# Mutations at a minibinder's interface with a pyridoxamine 5'-phosphate oxidase domain protein

The surface covered by the binder runs from a helix bearing charged side chains, across a patch of aromatic and proline residues, to a strand and loop that offer backbone hydrogen bonds beside a basic helix. It belongs to a pyridoxamine 5'-phosphate oxidase N-terminal domain-containing protein from the Terrabacteria group.

Target sequence: MLTEVFFACLQHDGIVSVATTSADGEPHIANTWNKYLIVTEDEKILIPCYGFRKTERNAEACPHLAVTLGSHEVEGHRGMGTGFLLTGTAEFRKDGELFDRMKAKCPFANRVLIFTPDSCKQTL

Starting sequence of the 86-residue minibinder: GLEDLSDAQLDKLFKQVFKASWKIVKKYQPSGDYKKARKEMYVPHKKIAKKFGVKFTADIRKQFLEAVDVFVANNDGGDDSALDDN

Backbone model:
């Protein structure tokens, strides 16, 4: 599902946006950065959390969410610059193997967002 | 460095880093002068590192500033309730 172009984007600076929906249908966007992501061997995407409190509450009510990311430094379909729209489900953990892996990279994290993509589309 | 601290110690350290840093971030939001904000963070960050027995090297300063950048990006609509829960 995740392509070489997707992994190339993660090698460059960029914003990761996480879109969730509240139980009442309100949209919410919170951000992180490409360089803090860990992609597991089974293509889960780990995101370090200290905040993300509203994102977490929304994901508990509506666990299917969207993630976007990209880079201006990666060749896309029409020239330099490309991006991705992912959809999938999220789980937050404060312990366990995936949390420990995230904590080693990002000591500031007190939780890990484990995002399991069900769709990944190159948008540019 | 930070690898010598337990998870509980790291959580306490970064709570203090974020609390001190967020106060400074809010101070400079109207002007947008984040260069001054990062400069103003030096003394509080050094003080916190010393409190936890961490030498405040250039690398540690970089790690604190990077953590603040993530915390600010994670900030759920400007609400600092994450600081109250830890």
């Amino acid at each position: 599902m995740l392509t070489e172009v997707f992994f190339a984007c993660l090698q460059h600076d960029g914003i990761v946006s996480v879109a969730t929906t509240s139980a009442d249908g309100e949209p919410h966007i919170a951000n992180t950065w490409n360089k803090y992501l860990i992609v597991t061997e089974d293509e889960k995407i780990l995101i370090p959390c200290y905040g993300f409190r509203k994102t977490e509450r929304n994901a508990e009510a509506c666990p299917h969410l969207a993630v976007t990311l990209g880079s201006h430094e990666v060749e896309g379909h029409r020239g330099m610059g490309t991006g991705f729209l992912l959809t999938g489900t999220a789980e937050f953990r404060k312990d366990g193997e995936l949390f420990d892996r995230m904590k080693a990279k990002c000591p500031f994290a007190n939780r890990v967002l484990i995002f399991t993509p069900d769709s990944c589309k190159q948008t540019l | 460095g930070l690898e010598d601290l337990s998870d509980a110690q790291l959580d306490k350290l970064f709570k203090q880093v974020f609390k001190a840093s967020w106060k400074i971030v809010k101070k400079y939001q109207p002007s947008g002068d984040y260069k001054k904000a990062r400069k103003e963070m030096y003394v509080p960050h050094k003080k916190i590192a010393k409190k936890f027995g961490v030498k405040f090297t250039a690398d540690i300063r970089k790690q604190f500033l990077e953590a603040v950048d993530v915390f600010v990006a994670n900030n759920d609509g400007g609400d600092d309730s994450a600081l109250d829960d830890n």

Binder helix 1 lies against target Lys103, Pro107, Phe108 and Tyr50, while helix 3 extends from target Lys35 and Tyr36 to Asn31 and Phe52. All structures and binding effects described here come from computation, not from experiment. Each variant mutates the binder and is compared with the parent sequence, the best design up to that point.

## Helices 1 and 3 along the Lys103 and Phe108 surface

For Asp7→Tyr, the model expects binding to rise. The aspartate in helix 1 rests against target Lys103 but sits near the like charge of Asp100. Tyrosine keeps the Lys103 contact, reaches target Phe99 and hydrogen bonds to Asp100, plausibly turning a repulsion into an attraction. The mutation enters the parent sequence.

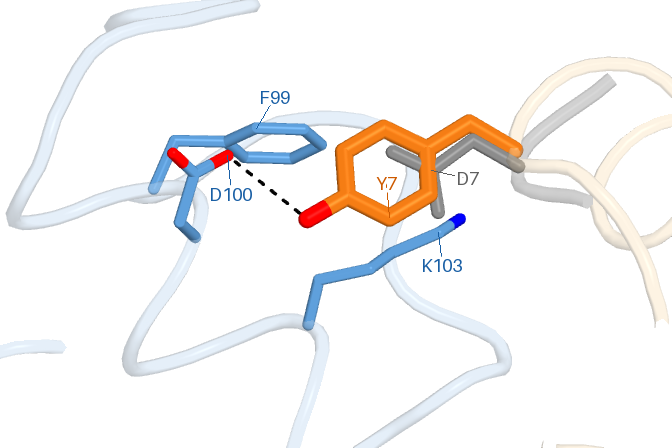
Asp7→Tyr, with the old side chain in gray, the new one in orange, and target Phe99, Asp100 and Lys103 in blue. In every panel, a dashed line is a polar contact in that particular model; the discussion ignores those that don't recur across predictions.

For Ala67→Arg/Asn75→His, predicted binding to the target is much lower. In the parent, Ala67 of helix 3 sits against target Phe108, and loop residue Asn75 grazes target Gly51 and Phe52. The variant cannot be placed reliably, so its contacts are unknown. A long, charged arginine may suit the aromatic patch poorly, but neither mutation is tested alone.

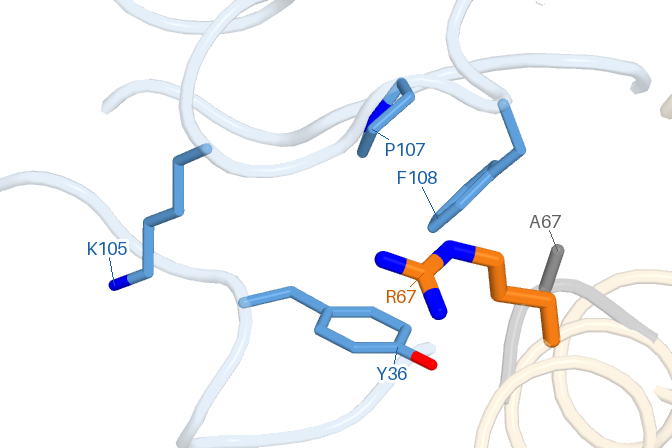
Ala67→Arg beside target Tyr36, Lys105, Pro107 and Phe108.

With Leu10→Phe, the binder is predicted to hold the target far more loosely. Both side chains contact target Lys103 and Pro107 from helix 1, although a distant hydrogen bond from binder Asp79 to the target Lys54 backbone disappears. The local contacts do not explain so large a drop; the rigid ring may simply fit less well.

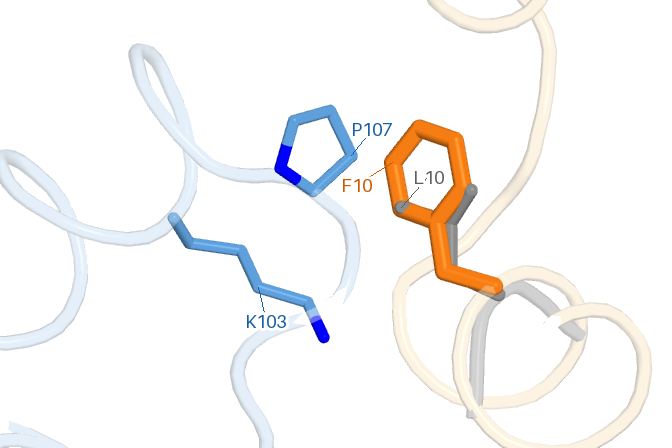
Leu10→Phe beside target Lys103 and Pro107.

Leu10→Phe/Lys15→Glu renders the binder much less potent in modelled binding. The parent's Leu10 lies on target Lys103 and Pro107, and its Lys15 only brushes target Tyr50. No dependable arrangement emerges for the variant. Because Phe10 is already costly alone, the charge reversal need not be responsible.

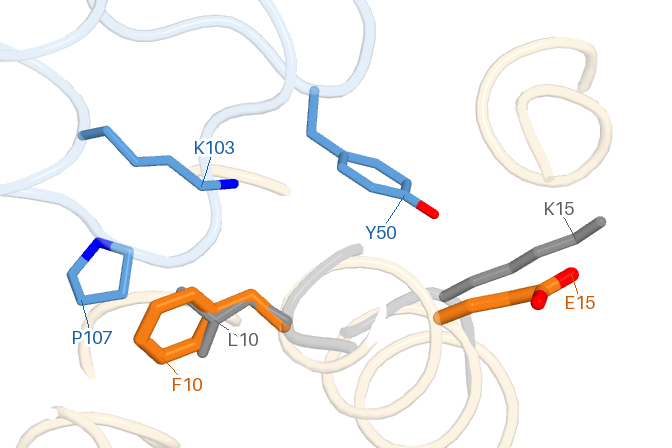
Leu10→Phe/Lys15→Glu with target Tyr50, Lys103 and Pro107.

For Phe18→Ile/Ala67→Tyr, binding is expected to fall. Binder Phe18 lies against target Tyr50 and Phe108, whereas isoleucine scarcely reaches Tyr50. The new Tyr67 contacts both rings, but binder Val70 leaves Phe108 and binder Ala73 loses its backbone hydrogen bond with target Asn31. Added bulk at position 67 may displace helix 3, though the two mutations' effects cannot be separated.

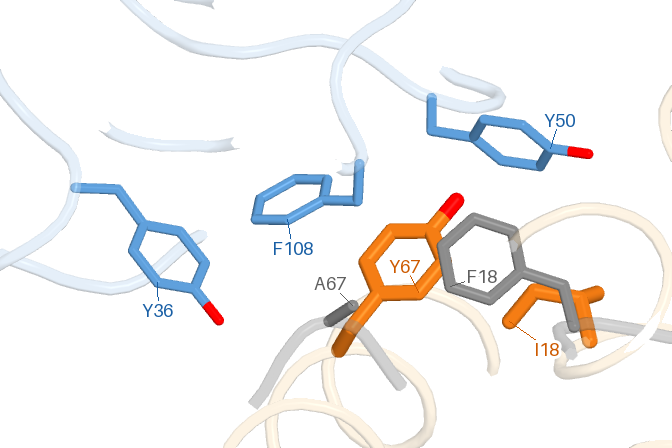
Phe18→Ile/Ala67→Tyr with target Tyr36, Tyr50 and Phe108.

## The flanks of helix 3

For Glu66→Asp, computed binding is steady. The shorter acid keeps the salt bridge to target Lys35 but gives up contact with Tyr36, and binder Lys62 comes near the like charge of Lys35. These differences appear to matter little, and the parent keeps glutamate.

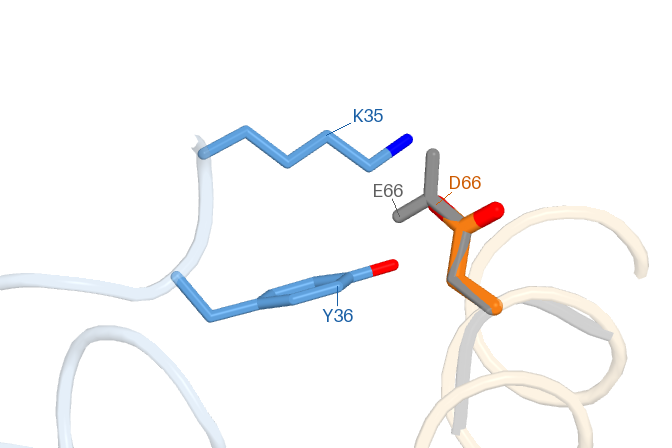
Glu66→Asp beside target Lys35 and Tyr36.

Carrying Phe71→Tyr, the binder is predicted to bind much like the parent sequence. Either ring rests on target Tyr50, and the added hydroxyl finds no hydrogen bond partner on the target. Binder Asp85 gains packing against target Arg53 without evident benefit, and the mutation is not retained.

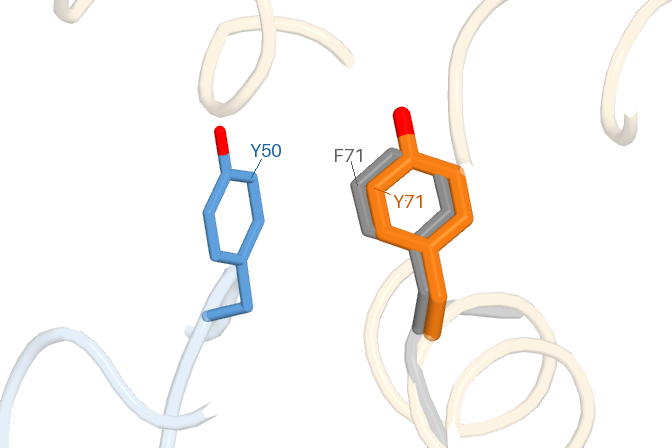
Phe71→Tyr beside target Tyr50.

Gln63→Ser leaves the binder's predicted potency essentially unchanged. Glutamine only skims target Pro107, and serine makes no lasting contact, so there seems to be little to lose here. The parent sequence stays as it is.

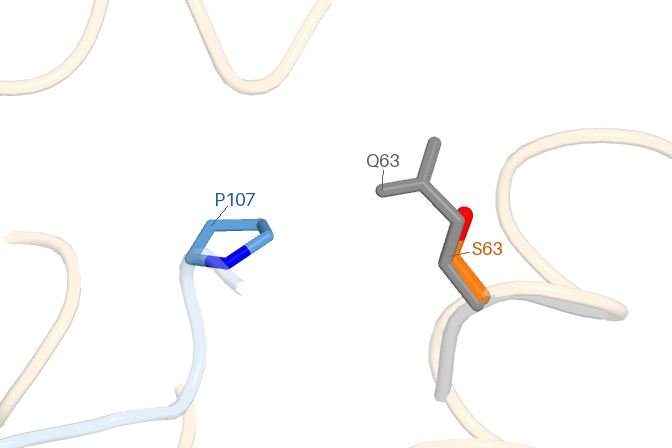
Gln63→Ser near target Pro107.

For Phe71→Glu/Asp76→Thr, the model expects binding to hold. Glutamate still lies against target Tyr50, suggesting that position 71 does not require a ring. In the following loop, Thr76 hydrogen bonds to target Asn31, where aspartate has no stable partner, and binder Asp80 replaces Asp79 in bonding to the target Lys54 backbone. Gains may offset losses, and neither mutation is kept.

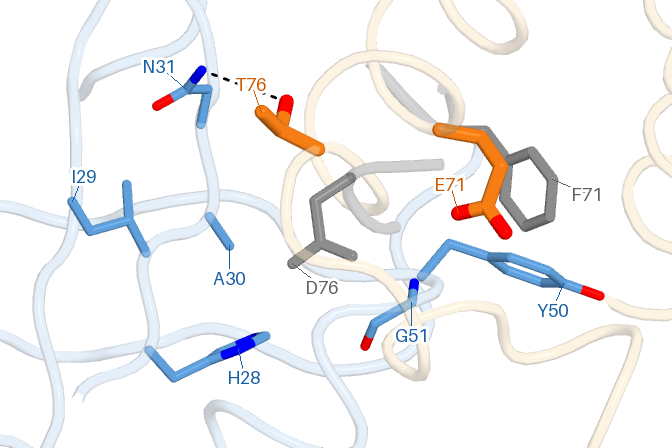
Phe71→Glu/Asp76→Thr with target His28, Asn31, Tyr50 and Gly51.

## Helix 1 and the region around the Tyr50 loop

For Asp11→Val, predicted binding is sharply lower. Aspartate forms a salt bridge from helix 1 to target Lys103, while valine makes no persistent contact. The bond from binder Asp79 to target Lys54 also goes, but the missing charge pair is the more direct explanation.

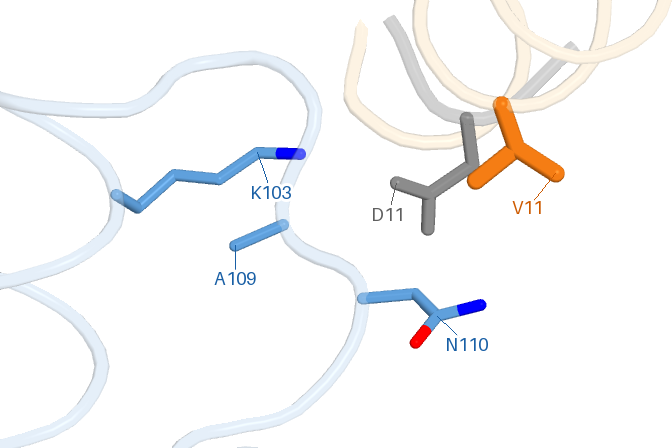
Asp11→Val with target Lys103, Ala109 and Asn110.

With Asn74→Gln/Gly77→Glu, the modelled binder grips the target more tightly. At the end of helix 3, Asn74 hydrogen bonds to the backbone of target Asn31, Tyr50 and Gly51. Glutamine, one methylene longer, keeps the latter two and adds target Thr32 and the backbone of Pro48 and Phe52, while the Asn31 bonds from binder positions 73 and 74 are lost. Glu77 lightly touches target Lys54, where glycine has no stable contact. The wider network is a plausible cause, although neither mutation is isolated. Both are carried forward.

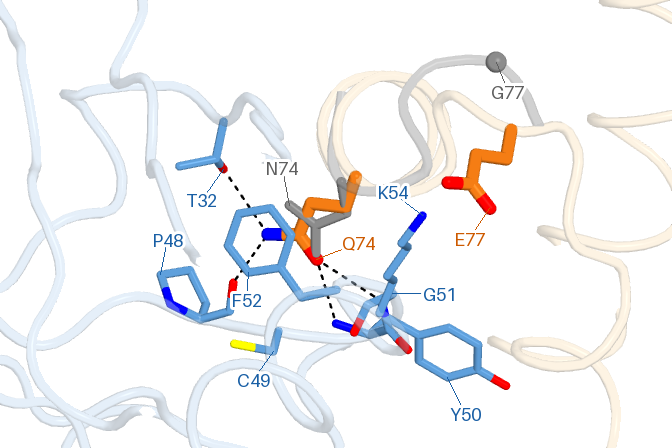
Asn74→Gln/Gly77→Glu with target Thr32, Pro48, Tyr50, Gly51, Phe52 and Lys54.

Phe18→Leu renders the binder more potent in predicted binding. Leucine keeps helix 1 in contact with target Tyr50 but no longer reaches Phe108. Elsewhere, binder Tyr7 gains packing against target Asp100, and binder Glu66 loses its salt bridge to target Lys35. The contacts give no clear reason for the gain; a smaller side chain may let the helices settle more comfortably. Leu18 joins the parent sequence.

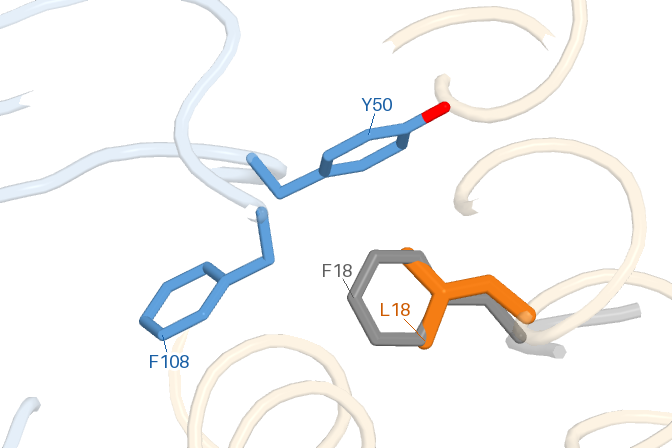
Phe18→Leu beside target Tyr50 and Phe108.

## The binder loop facing Arg53 and Arg57

For Glu77→Val/Ala82→Gln, the model expects binding to fall steeply. In the current parent, Glu77 lies along target Arg53 and forms a salt bridge with Arg57; valine does neither. Position 82 touches the target only marginally with either side chain. Binder Gln74 also loses its bond to target Thr32. Removing an acid from this basic surface is a likely, though not isolated, cause.

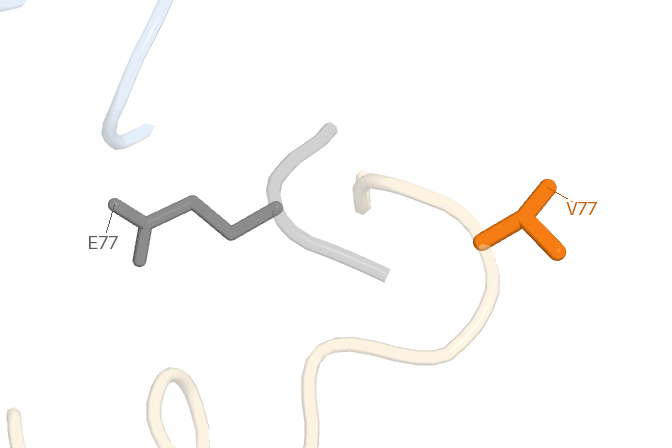
Glu77→Val, with the old binder overlaid on the new pose and no target residue near enough to draw.

For Asp11→Tyr/Glu77→Ala, computed binding is lower. The salt bridges to target Lys103 and Arg57 both vanish, and Ala77 makes no stable contact. Tyr11 does rest against target Asn110, which may explain why the loss is milder than in the variants with valine at either position.

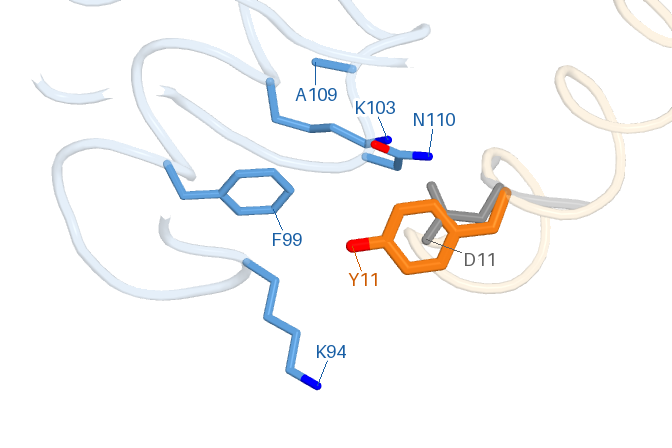
Asp11→Tyr with target Phe99, Lys103 and Asn110.

## The contact face of helix 3 and its adjoining loop

With Val70→Arg, the binder is expected to bind far more loosely. Both residues contact target Tyr36 and Phe108, but arginine brings bulk and charge to a largely nonpolar site without gaining a salt bridge. Binder Glu66 loses contact with Tyr36, and binder Asp69 loses a backbone hydrogen bond with target Trp33, suggesting that helix 3 is pushed out of place.

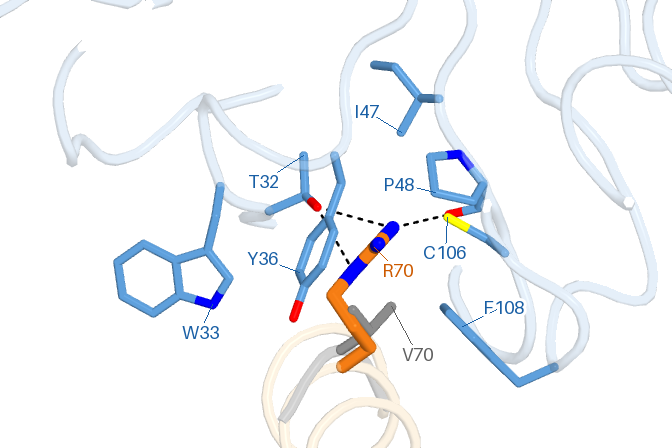
Val70→Arg among target Trp33, Tyr36, Ile47, Pro48 and Phe108.

Gln74→Ile makes the binder much less potent in predicted binding. Glutamine hydrogen bonds to target Thr32 and the backbone of Pro48, Tyr50, Gly51 and Phe52, whereas isoleucine retains only packing against Phe52. Binder Asp76 also parts from target His28. This single mutation supports the view that the polar network at position 74 anchors the end of the helix.

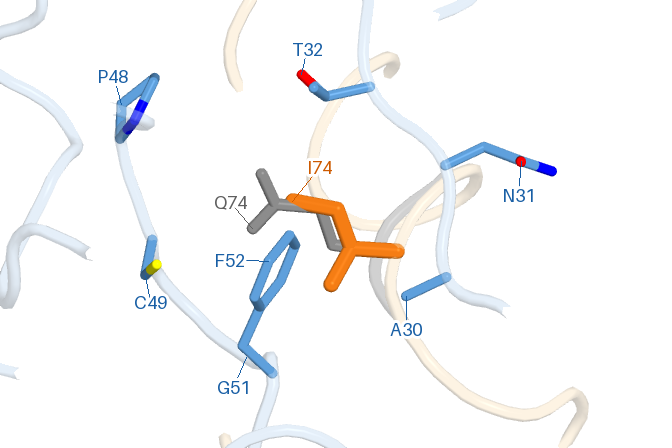
Gln74→Ile with target Thr32, Pro48, Gly51 and Phe52.

For Glu66→Leu/Asp76→Tyr, the model expects a large fall in binding. Leucine preserves the contact that glutamate makes with target Tyr36. Binder Asp76 in this parent hydrogen bonds to target His28 and Thr55 and to the backbone of Arg53, Lys54 and Thr55, at the start of a helix, where a small acid is typically favorable. Tyrosine merely grazes target Asn31, and the salt bridge from binder Glu77 to target Arg57 breaks. The contacts point toward position 76, without excluding a contribution from Leu66.

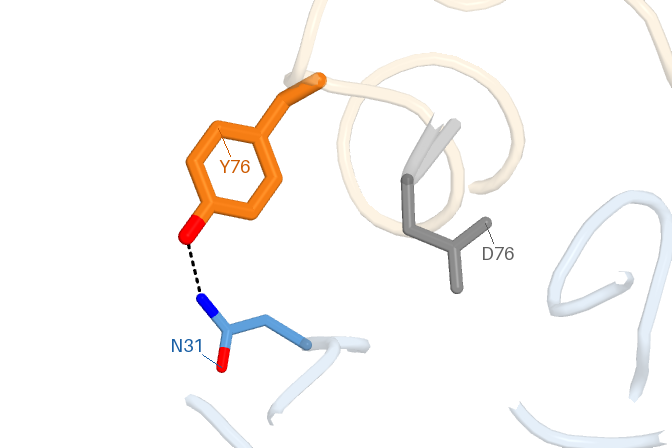
Asp76→Tyr near target Asn31, with the old binder overlaid on the new pose.

For Val70→Asn, predicted binding is lower. Asparagine keeps valine's contacts with target Tyr36 and Phe108 and hydrogen bonds to Thr32, but binder Gln74 loses its own bond to that threonine. The two amides may compete for one partner, and a polar group probably suits the aromatic patch less well. New backbone hydrogen bonds from binder Glu66 and Ala73 apparently do not compensate.

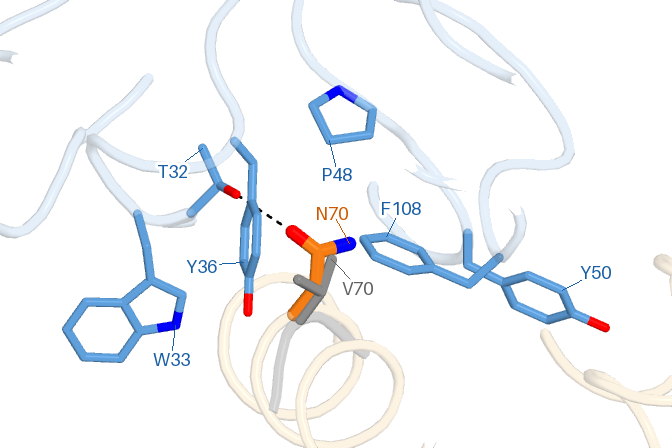
Val70→Asn with target Thr32, Trp33, Tyr36 and Phe108.

## The interface as a whole

The best design carries Asp7→Tyr/Phe18→Leu/Asn74→Gln/Gly77→Glu. It is predicted to bind far better than the starting sequence, and its interface is modelled with confidence.

Final sequence: GLEDLSYAQLDKLFKQVLKASWKIVKKYQPSGDYKKARKEMYVPHKKIAKKFGVKFTADIRKQFLEAVDVFVAQNDEGDDSALDDN

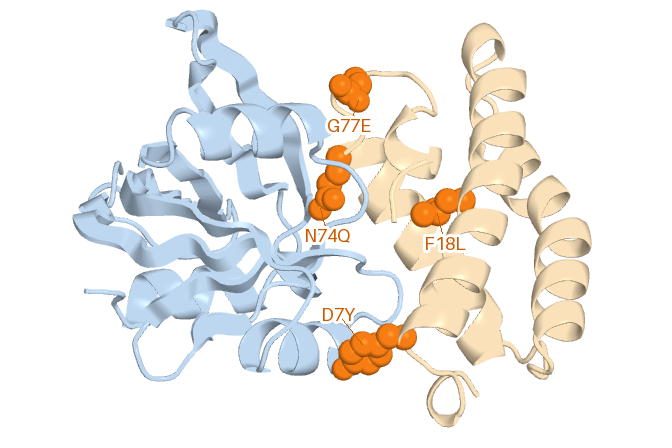
The final complex, with the target in pale blue, the binder in pale orange and the side chains that differ from the start as orange spheres.

On binder helix 1, the predictions favor tyrosine at position 7, beside target Phe99 and Asp100, leucine at 10, and an acid at 11 to pair with target Lys103. Binder Phe14, never varied, covers target Pro107 and Phe108, and leucine is preferred to phenylalanine at 18. On helix 3, compact nonpolar residues at 67 and 70 suit the aromatic patch, while positions 63, 66 and 71 tolerate the single mutations tried.

At the other end of the interface, the predictions favor polar side chains: glutamine at binder position 74 for target Thr32 and the neighboring loop backbone, aspartate at 76 for the start of the basic helix, and glutamate at 77 for target Arg57. They argue against phenylalanine at 10, bulky residues at 67, charged or polar residues at 70, and nonpolar or aromatic replacements that remove the salt bridges and hydrogen bonds at 11, 74, 76 and 77.